Scientist: The target is an HMA domain-containing protein from a Gammaproteobacteria bacterium.

Target sequence: MNMVQVYISETLNANRLRDVKDMMLTIPHVHNVEFNDKLPHDMLVEFDANYNVPISIVKKLENEGIHLDIISA

Starting antibody Fv: VH: QVQLQQSGPELEKPGASVKISCKASGYTFTGNPINWVKQSHGKSLEWIGLIDPEDGETSYNQKFRGKATLTVDKSSSTAYMDLLSLTSEDSAVYFCARLVRLFSDFDYWGSGTPVTVSS VL: DIELTQSPAIMSASPGEKVTMTCSASSSVDYVHWYQQKSGTSPKRWIYDTSNLLSGVPGRFSGSGSGNSYSLTISSVEAEDDATYYCQQGDDVSYTFGSGTKVEIK

Structure prediction before any mutation:
């Protein structure tokens, strides 16, 4: 298992953040996504280390219109 | 470098039909719905409808049902709008625009196709 | 259908003035987006999801609001801000544009 921090450039409310979390959970080999309403630009993503999941996160979120950076945890 | 390239100006008679095109480049054509928007003489923009290039599924503003027909050709990455039974009320500039899925807004717009219906 | 009414329809401002325009929705909406259109050109994405500025949009622009009332503010207008601004909403059923606010810079 690996973890990365996803930094979301947009200012999103809690409902939008839950939508993004649900969207990331559809990505193959993503196991968990967590965020804190107090730090709404940051999401922690847990995934299977055997796969290049960070590339899939970027592609998925950018295709939906979100601007992001991946930060190693 | 996303571009939506629209066909040129049209001059038509009342009762005719016109087909305008919107060729997409710089992204995966099937990734985003294409929308069509009418602008009459600097008035407010009116949403006509959208088409999802993945499966050809359409959604129309009720005002434009029977007036506009939306299609796509995946092989040429081109969206089309047919306007039927033209009247002077259809004289306008028509834009295609790419939908941003999450936010439901339009990030890239074509240059517009003027349509003039003679009286 | 939701109607978006923008106010004022036309305004004049001198460079350096603060400008505020409003977008009123006939029913509550969760978010509003804004476009800038200069004469003879296509609309440009400007502010999305109420308050997010598109990259390259000057920081003097801001968007705010909730429910039935949204606004676009330019803290200190410049000559390049001479344009028409449109609000827009979208939901599962339809997409609606506002009537537009034309800003003229003296």
């Amino acid at each position: 298992m690996n973890m990365v921090q996803v930094y979301i450039s947009e200012t999103l409310n809690a409902n939008r953040l839950r939508d993004v979390k649900d969207m990331m959970l559809t990505i193959p080999h993503v196991h968990n996504v967590e965020f804190n309403d107090k730090l709404p630009h940051d999401m922690l993503v847990e995934f299977d280390a055997n796969y290049n999941v960070p590339i899939s996160i970027v592609k998925k979120l950018e295709n939906e219109g979100i601007h992001l950076d991946i930060i190693s945890a | 470098q996303v571009q939506l390239q629209q066909s040129g100006p049209e001059l038509e008679k009342p009762g005719a039909s016109v087909k305008i095109s919107c060729k997409a480049s710089g992204y995966t054509f099937t990734g985003n719905p294409i929308n069509w928007v009418k602008q009459s003489h600097g008035k407010s923009l009116e949403w006509i409808g959208l088409i999802d290039p993945e499966d050809g599924e359409t959604s129309y503003n009720q005002k434009f049902r029977g007036k506009a027909t939306l299609t796509v050709d995946k092989s040429s990455s081109t969206a089309y709008m047919d306007l039927l039974s033209l009247t002077s009320e259809d004289s306008a500039v028509y834009f295609c625009a790419r939908l941003v899925r999450l936010f439901s807004d339009f990030d890239y717009w074509g240059s517009g196709t003027p349509v003039t219906v003679s009286s | 259908d939701i109607e978006l009414t923008q106010s004022p329809a036309i305004m004049s401002a001198s460079p350096g003035e603060k400008v505020t325009m409003t977008c009123s929705a006939s029913s509550s909406v969760d978010y509003v987006h804004w476009y800038q259109q200069k004469s003879g050109t296509s609309p440009k994405r400007w502010i999305y999801d109420t308050s997010n500025l598109l990259s390259g949009v000057p920081g003097r622009f801001s968007g705010s609001g909730s429910g039935n009332s949204y606004s676009l503010t330019i803290s200190s207008v410049e000559a390049e801000d001479d344009a028409t601004y449109y609000c827009q909403q979208g939901d599962d059923v339809s997409y609606t544009f506002g009537s537009g606010t034309k800003v003229e810079i003296k």

Colleague: Every structure and binding outcome here comes from computation rather than measurement.

Scientist: The first round is L:Y31D/L:D49E, numbering sequentially along each chain, with H: and L: marking the antibody's heavy and light chains and target residues left bare. L:Y31 hydrogen-bonds to N13 and rests against R16, while L:D49 forms a salt bridge with R16. Should the pair go into affinity maturation?

Colleague: It's optional; predicted binding seems unaffected, so the starting design stays. L:D31 keeps the bond to N13, both new acids pair with R16, and L:E49 also touches L12. The heavy chain's contacts shift too, with H:L102 gaining packing on R16 and M23 but losing its backbone hydrogen bonds to R16 and E64. The gains and losses may cancel.

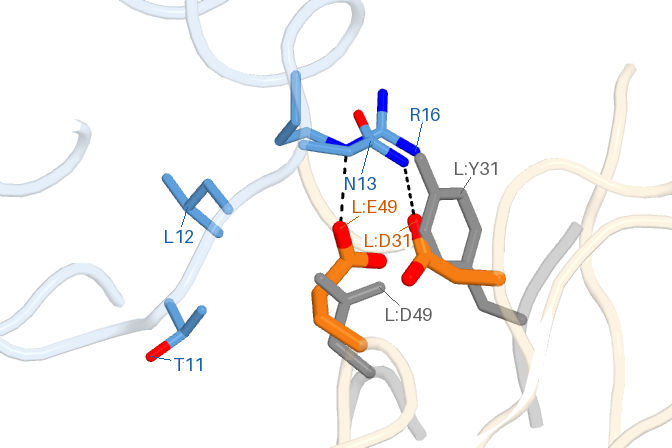
L:Y31D/L:D49E is shown near T11, L12, N13 and R16, with old side chains gray, new ones orange and target residues blue. Only one of the repeated predictions is pictured each time, with dashes for its possible hydrogen bonds; some don't hold up in repeat predictions, and the text doesn't count them.

Scientist: H:F103, in the third heavy-chain binding loop, CDR-H3, lies against E10 and L12. What's the binding outcome of H:F103L?

Colleague: A predicted reduction. The variant has no reliable pose, so its contacts are unknown. Leucine is still hydrophobic, which suggests that the size or flat face of the ring matters.

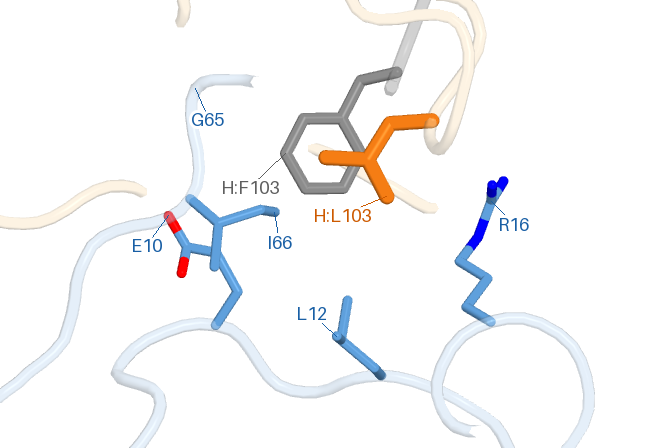
H:F103L is shown with target residues E10, L12, R16 and I66.

Scientist: H:L102 packs against E64 and I66 besides making those backbone bonds, and the framework residue L:Y48 touches and hydrogen-bonds to E10. Were the binder to carry H:L102N/L:Y48F, how would it fare?

Colleague: Likely worse than the best design so far, and its modelled placement is uncertain. Asparagine brings a polar amide to a hydrophobic contact, while phenylalanine lacks the hydroxyl that bonds to E10. Either could be responsible.

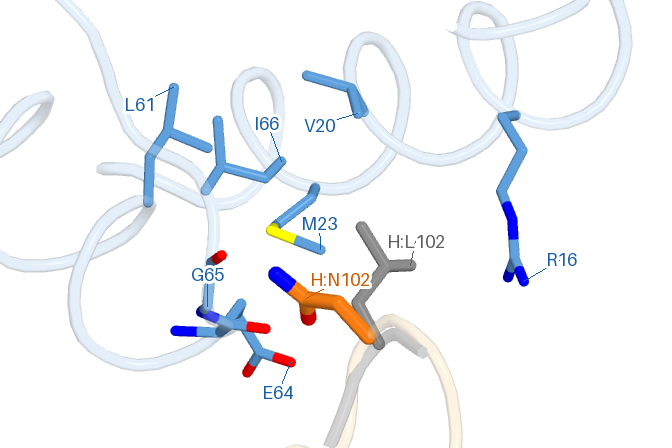
H:L102N is laid onto the earlier design's pose, near R16, M23, E64 and I66.

Scientist: Back to L:D49, the CDR-L2 aspartate paired with R16. Should L:D49Y be avoided?

Colleague: Yes, predicted binding drops. No dependable pose emerges, but a bulky, neutral tyrosine cannot form a salt bridge, and that is a plausible cost.

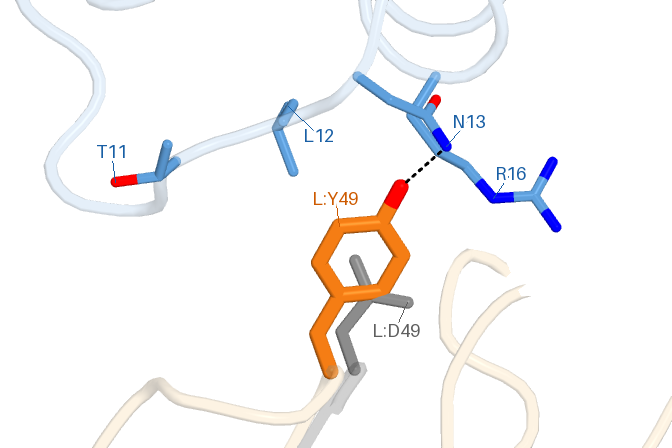
L:D49Y is shown beside T11, L12, N13 and R16.

Scientist: H:R101 in CDR-H3 leans on E64, while L:L54 in CDR-L2 has no lasting contact with the target. Should H:R101K/L:L54A be taken forward?

Colleague: Yes; it seems to boost predicted binding, and this becomes the best design so far. H:K101 still touches E64 and adds a salt bridge to it, while L:A54 makes no steady contact. Elsewhere, L:D49 gains packing against R16 and H:F103 loses it against E10. Lysine may place its charge better than arginine, though neither mutation is tested alone.

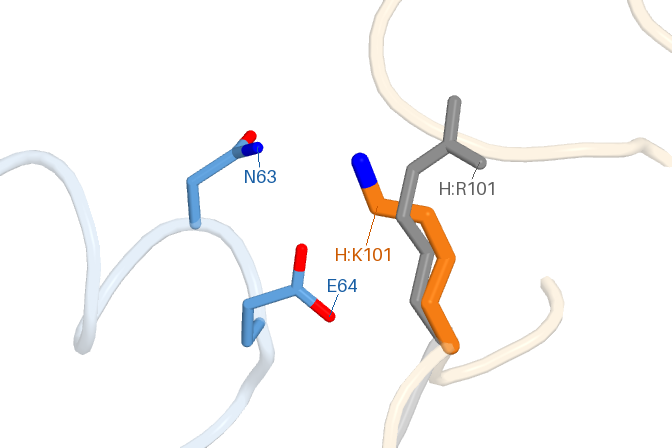
H:R101K is shown next to N63 and E64.

Scientist: With those two carried forward, what's the outcome of H:D55N? That CDR-H2 aspartate has no consistent target contact.

Colleague: No meaningful shift in the prediction, so it isn't kept. The asparagine doesn't engage the target either. H:F103 regains its contact with E10, but the charge at H:55 appears to matter little.

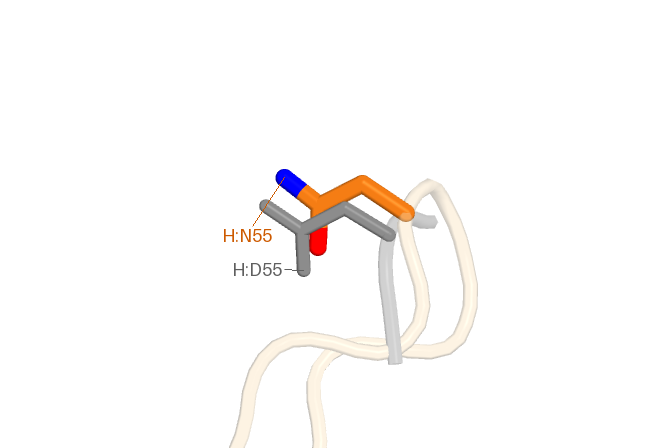
H:D55N is shown with no target residue near enough to draw.

Scientist: H:L102 still sits against E64 and I66, its backbone bonded to R16 and E64. How would the binder fare with H:L102Q?

Colleague: Likely far worse than the best design so far, with no trustworthy pose predicted. Glutamine has the same backbone groups to offer, so I suspect its polar side chain is a poor match for the hydrophobic surface around I66.

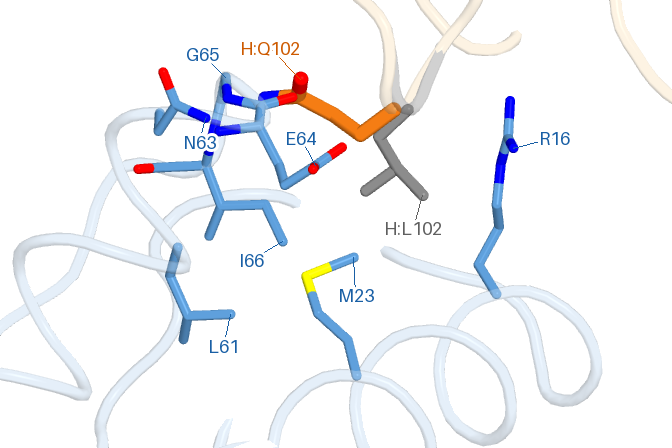
H:L102Q is overlaid on the earlier design's pose, among R16, M23, E64 and I66.

Scientist: L:N52 in CDR-L2 touches E10 and hydrogen-bonds to the backbone of T11. Should L:N52I be avoided?

Colleague: Yes, computed binding drops sharply, and the new contacts can't be assigned. Isoleucine's side chain cannot hydrogen-bond, so it may leave the T11 backbone without a partner. Its branched shape might also fit badly.

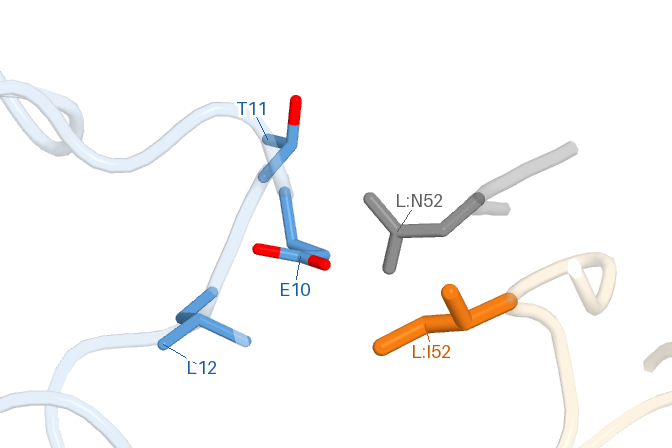
L:N52I is shown alongside E10, T11 and L12.

Scientist: In the best design so far, H:F103 rests on L12 and I66. Does H:F103Q belong in affinity maturation?

Colleague: No; it seems to undermine predicted binding severely. The complex is too uncertain to read, but a flexible amide is probably a poor substitute for a ring lying against hydrophobic side chains.

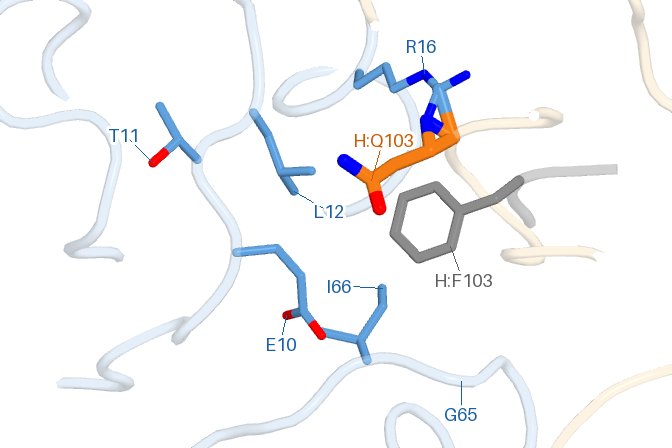
H:F103Q is shown with E10, L12, R16 and I66.

Scientist: What's the binding outcome of H:L102R/H:F103L? Both original residues touch I66, with H:L102 also on E64 and H:F103 on L12.

Colleague: A large predicted reduction, without a credible pose. Arginine might seem a partner for E64, but it also brings positive charge near R16 and a hydrophobic patch. Since H:F103L is unfavorable alone in the starting design, the arginine's share is unclear.

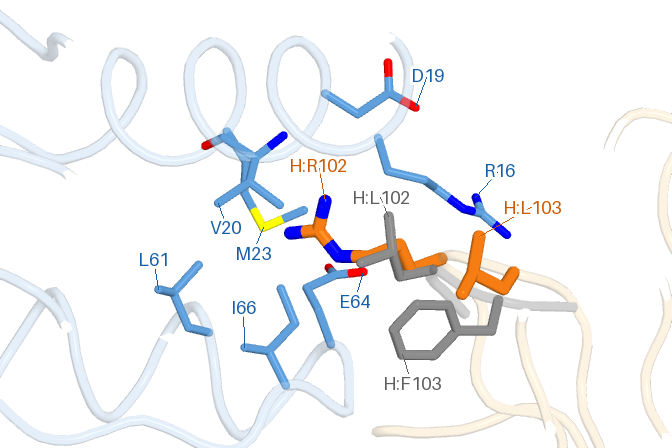
H:L102R/H:F103L is placed on the earlier design's pose, near R16, D19, M23, E64 and I66.

Scientist: Suppose the binder carries H:L102W, putting tryptophan where leucine meets E64 and I66. How would it compare?

Colleague: Likely worse than the best design so far, and the prediction doesn't settle on a placement. Hydrophobic character alone appears insufficient. The double ring may be too large or awkwardly shaped for the space.

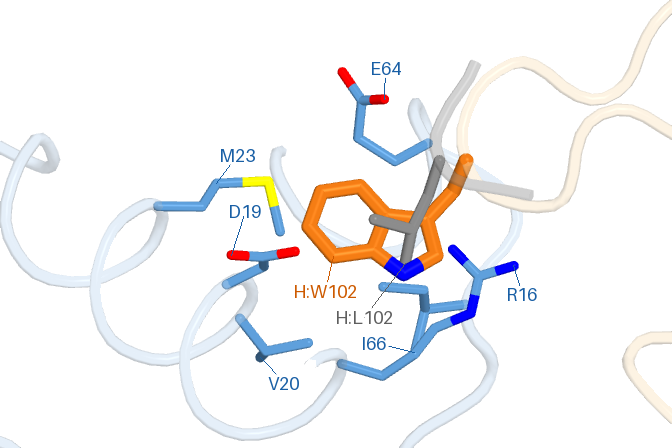
H:L102W is shown among R16, D19, V20, M23, E64 and I66.

Scientist: H:F103Y adds a hydroxyl to the ring that lies on L12 and I66. Should it be avoided?

Colleague: Yes, binding is expected to fall steeply. There is no firm pose to inspect, but the hydroxyl may clash or be buried without a hydrogen-bond partner. Even a conservative mutation can be costly in a snug site.

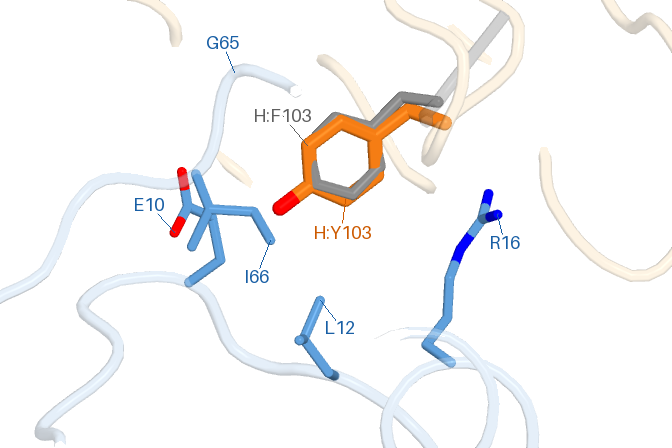
H:F103Y is shown near E10, L12, G65 and I66.

Scientist: H:L102F/H:F103L swaps the leucine on E64 and I66 with the phenylalanine on L12 and I66. Should the swap go forward?

Colleague: No; it seems to weaken modelled binding greatly, leaving the contacts unresolved. The loop's composition is unchanged, so the placement of each side chain evidently matters. H:F103L is a suspect from its earlier result, but this round can't separate the two mutations.

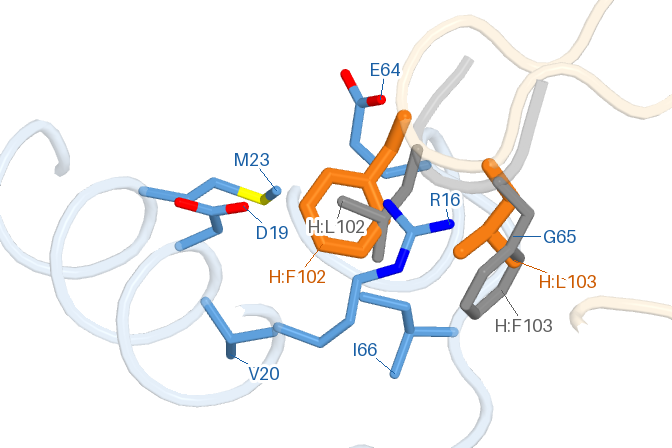
H:L102F/H:F103L is shown with R16, V20, M23, E64 and I66.

Scientist: L:Y31 in CDR-L1 now just rests against R16, and L:N52 still meets E10 and the T11 backbone. What comes of L:Y31H/L:N52Y?

Colleague: A large reduction in predicted binding, with no reliable geometry. Histidine offers R16 a smaller ring, and tyrosine is probably too long to reproduce the asparagine's bond to T11. That would agree with L:N52I, although either mutation could contribute.

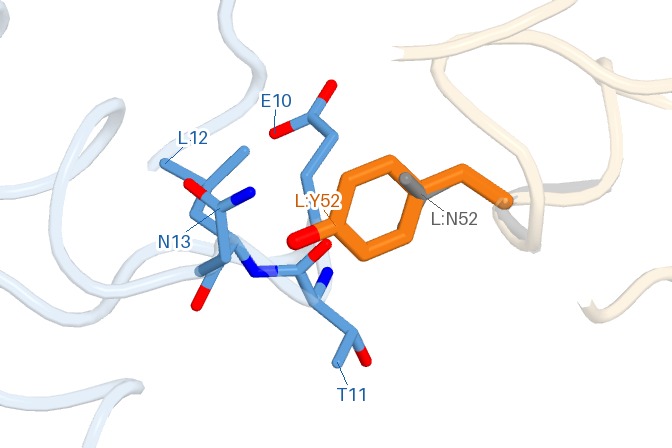
L:N52Y is superimposed on the earlier design's pose, beside E10, T11, L12 and N13.

Scientist: H:N32 in CDR-H1 only grazes N63, while L:Y31 has its ring against R16. Were the binder to carry H:N32K/L:Y31N, how would it do?

Colleague: Likely far worse than the best design so far, and no clear predicted contacts explain why. Losing the ring may hurt when nothing compensates, whereas the aspartate in the first round can pair with R16. The long, charged lysine could equally be at fault.

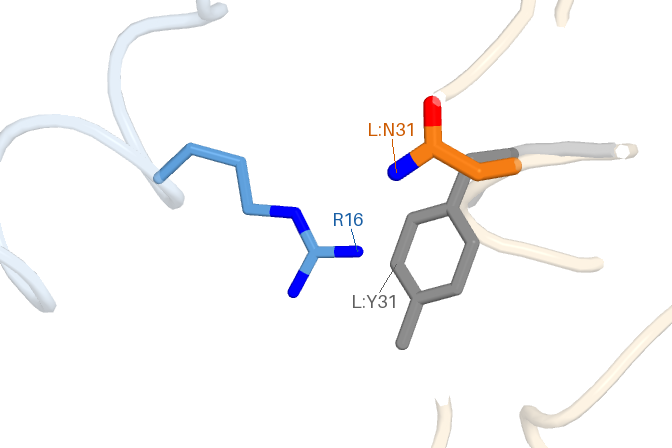
L:Y31N is laid onto the earlier design's pose next to R16.

Scientist: L:D49 both packs against R16 and forms a salt bridge with it. Should L:D49N be avoided?

Colleague: Yes, predicted binding falls a long way, and the pose is uncertain. Asparagine is nearly the same size as aspartate but neutral, which points to the charge. That fits the loss with tyrosine and the tolerance of glutamate alongside L:Y31D.

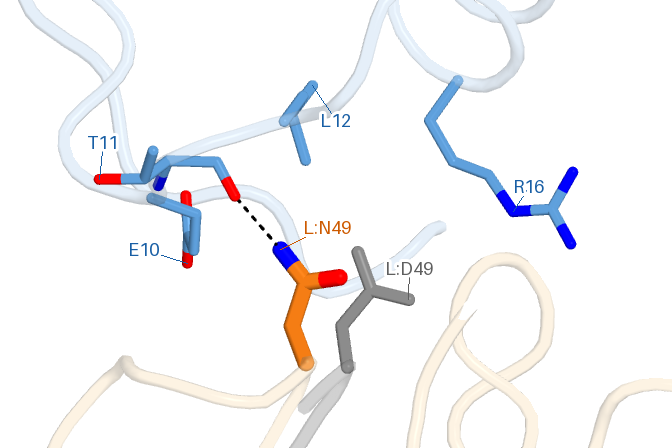
L:D49N is shown with E10, T11, L12 and R16.

Scientist: H:L102F alone replaces the leucine that touches E64 and I66 and bonds through its backbone to R16 and E64. Should it go into affinity maturation?

Colleague: Yes; it seems to boost predicted binding greatly, giving a new best design so far. H:F102 keeps those bonds and contacts and extends its packing across R16, D19, V20 and M23 on a target helix. H:V100 now touches G65 and H:F103 regains E10, although H:K101 loses its salt bridge and L:D49 its extra packing on R16. A single nonpolar ring probably fills space that leucine leaves open and tryptophan fits poorly. The earlier swap's loss therefore seems to come from H:F103L.

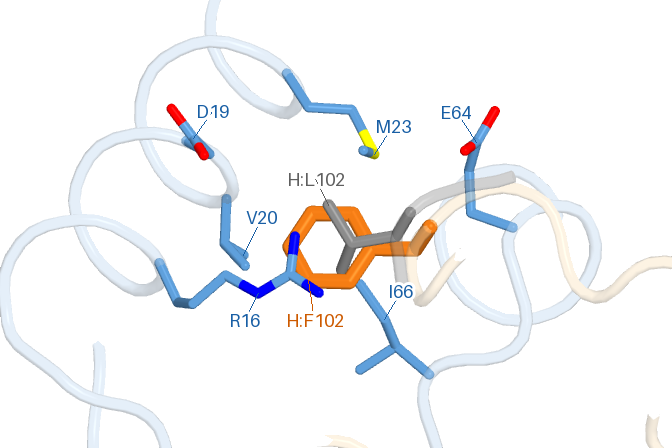
H:L102F is shown among R16, D19, V20, M23, E64 and I66.

Scientist: Which design is best overall?

Colleague: The one carrying H:R101K/H:L102F/L:L54A. It is predicted to bind far better than the start, with a confidently modelled interface.

Final design: VH: QVQLQQSGPELEKPGASVKISCKASGYTFTGNPINWVKQSHGKSLEWIGLIDPEDGETSYNQKFRGKATLTVDKSSSTAYMDLLSLTSEDSAVYFCARLVKFFSDFDYWGSGTPVTVSS VL: DIELTQSPAIMSASPGEKVTMTCSASSSVDYVHWYQQKSGTSPKRWIYDTSNLASGVPGRFSGSGSGNSYSLTISSVEAEDDATYYCQQGDDVSYTFGSGTKVEIK

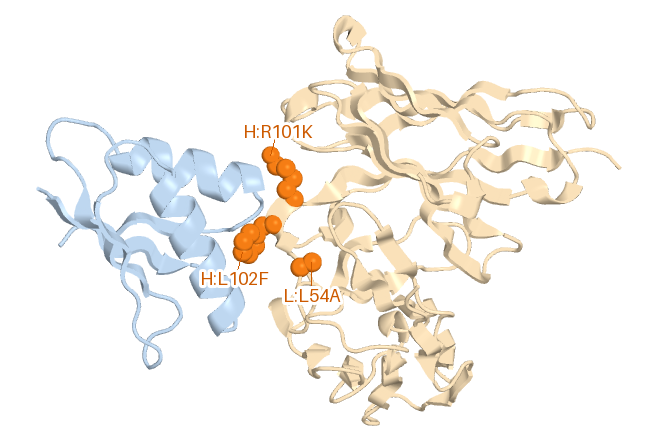
The whole final complex is shown with the target pale blue, the binder pale orange and side chains that differ from the start as orange spheres.

Scientist: So what does this target want from a binder?

Colleague: The predictions favor neighboring phenylalanines in CDR-H3, with H:F102 covering V20, M23 and I66 while its backbone bonds to R16 and E64, and H:F103 lying on E10, L12 and I66. Around them they favor an acid at L:49 for R16 and asparagine at L:52 for the T11 backbone. H:K101 beside E64, L:Y31 against R16 and L:Y48 bonded to E10 also belong to the interface, though their evidence comes only from paired mutations.

They disfavor polar amides or tryptophan at H:102, leucine, glutamine or tyrosine at H:103, neutral residues at L:49, and bulkier, more hydrophobic ones at L:52. Above all, they favor adding the ring at H:102 while keeping the one at H:103.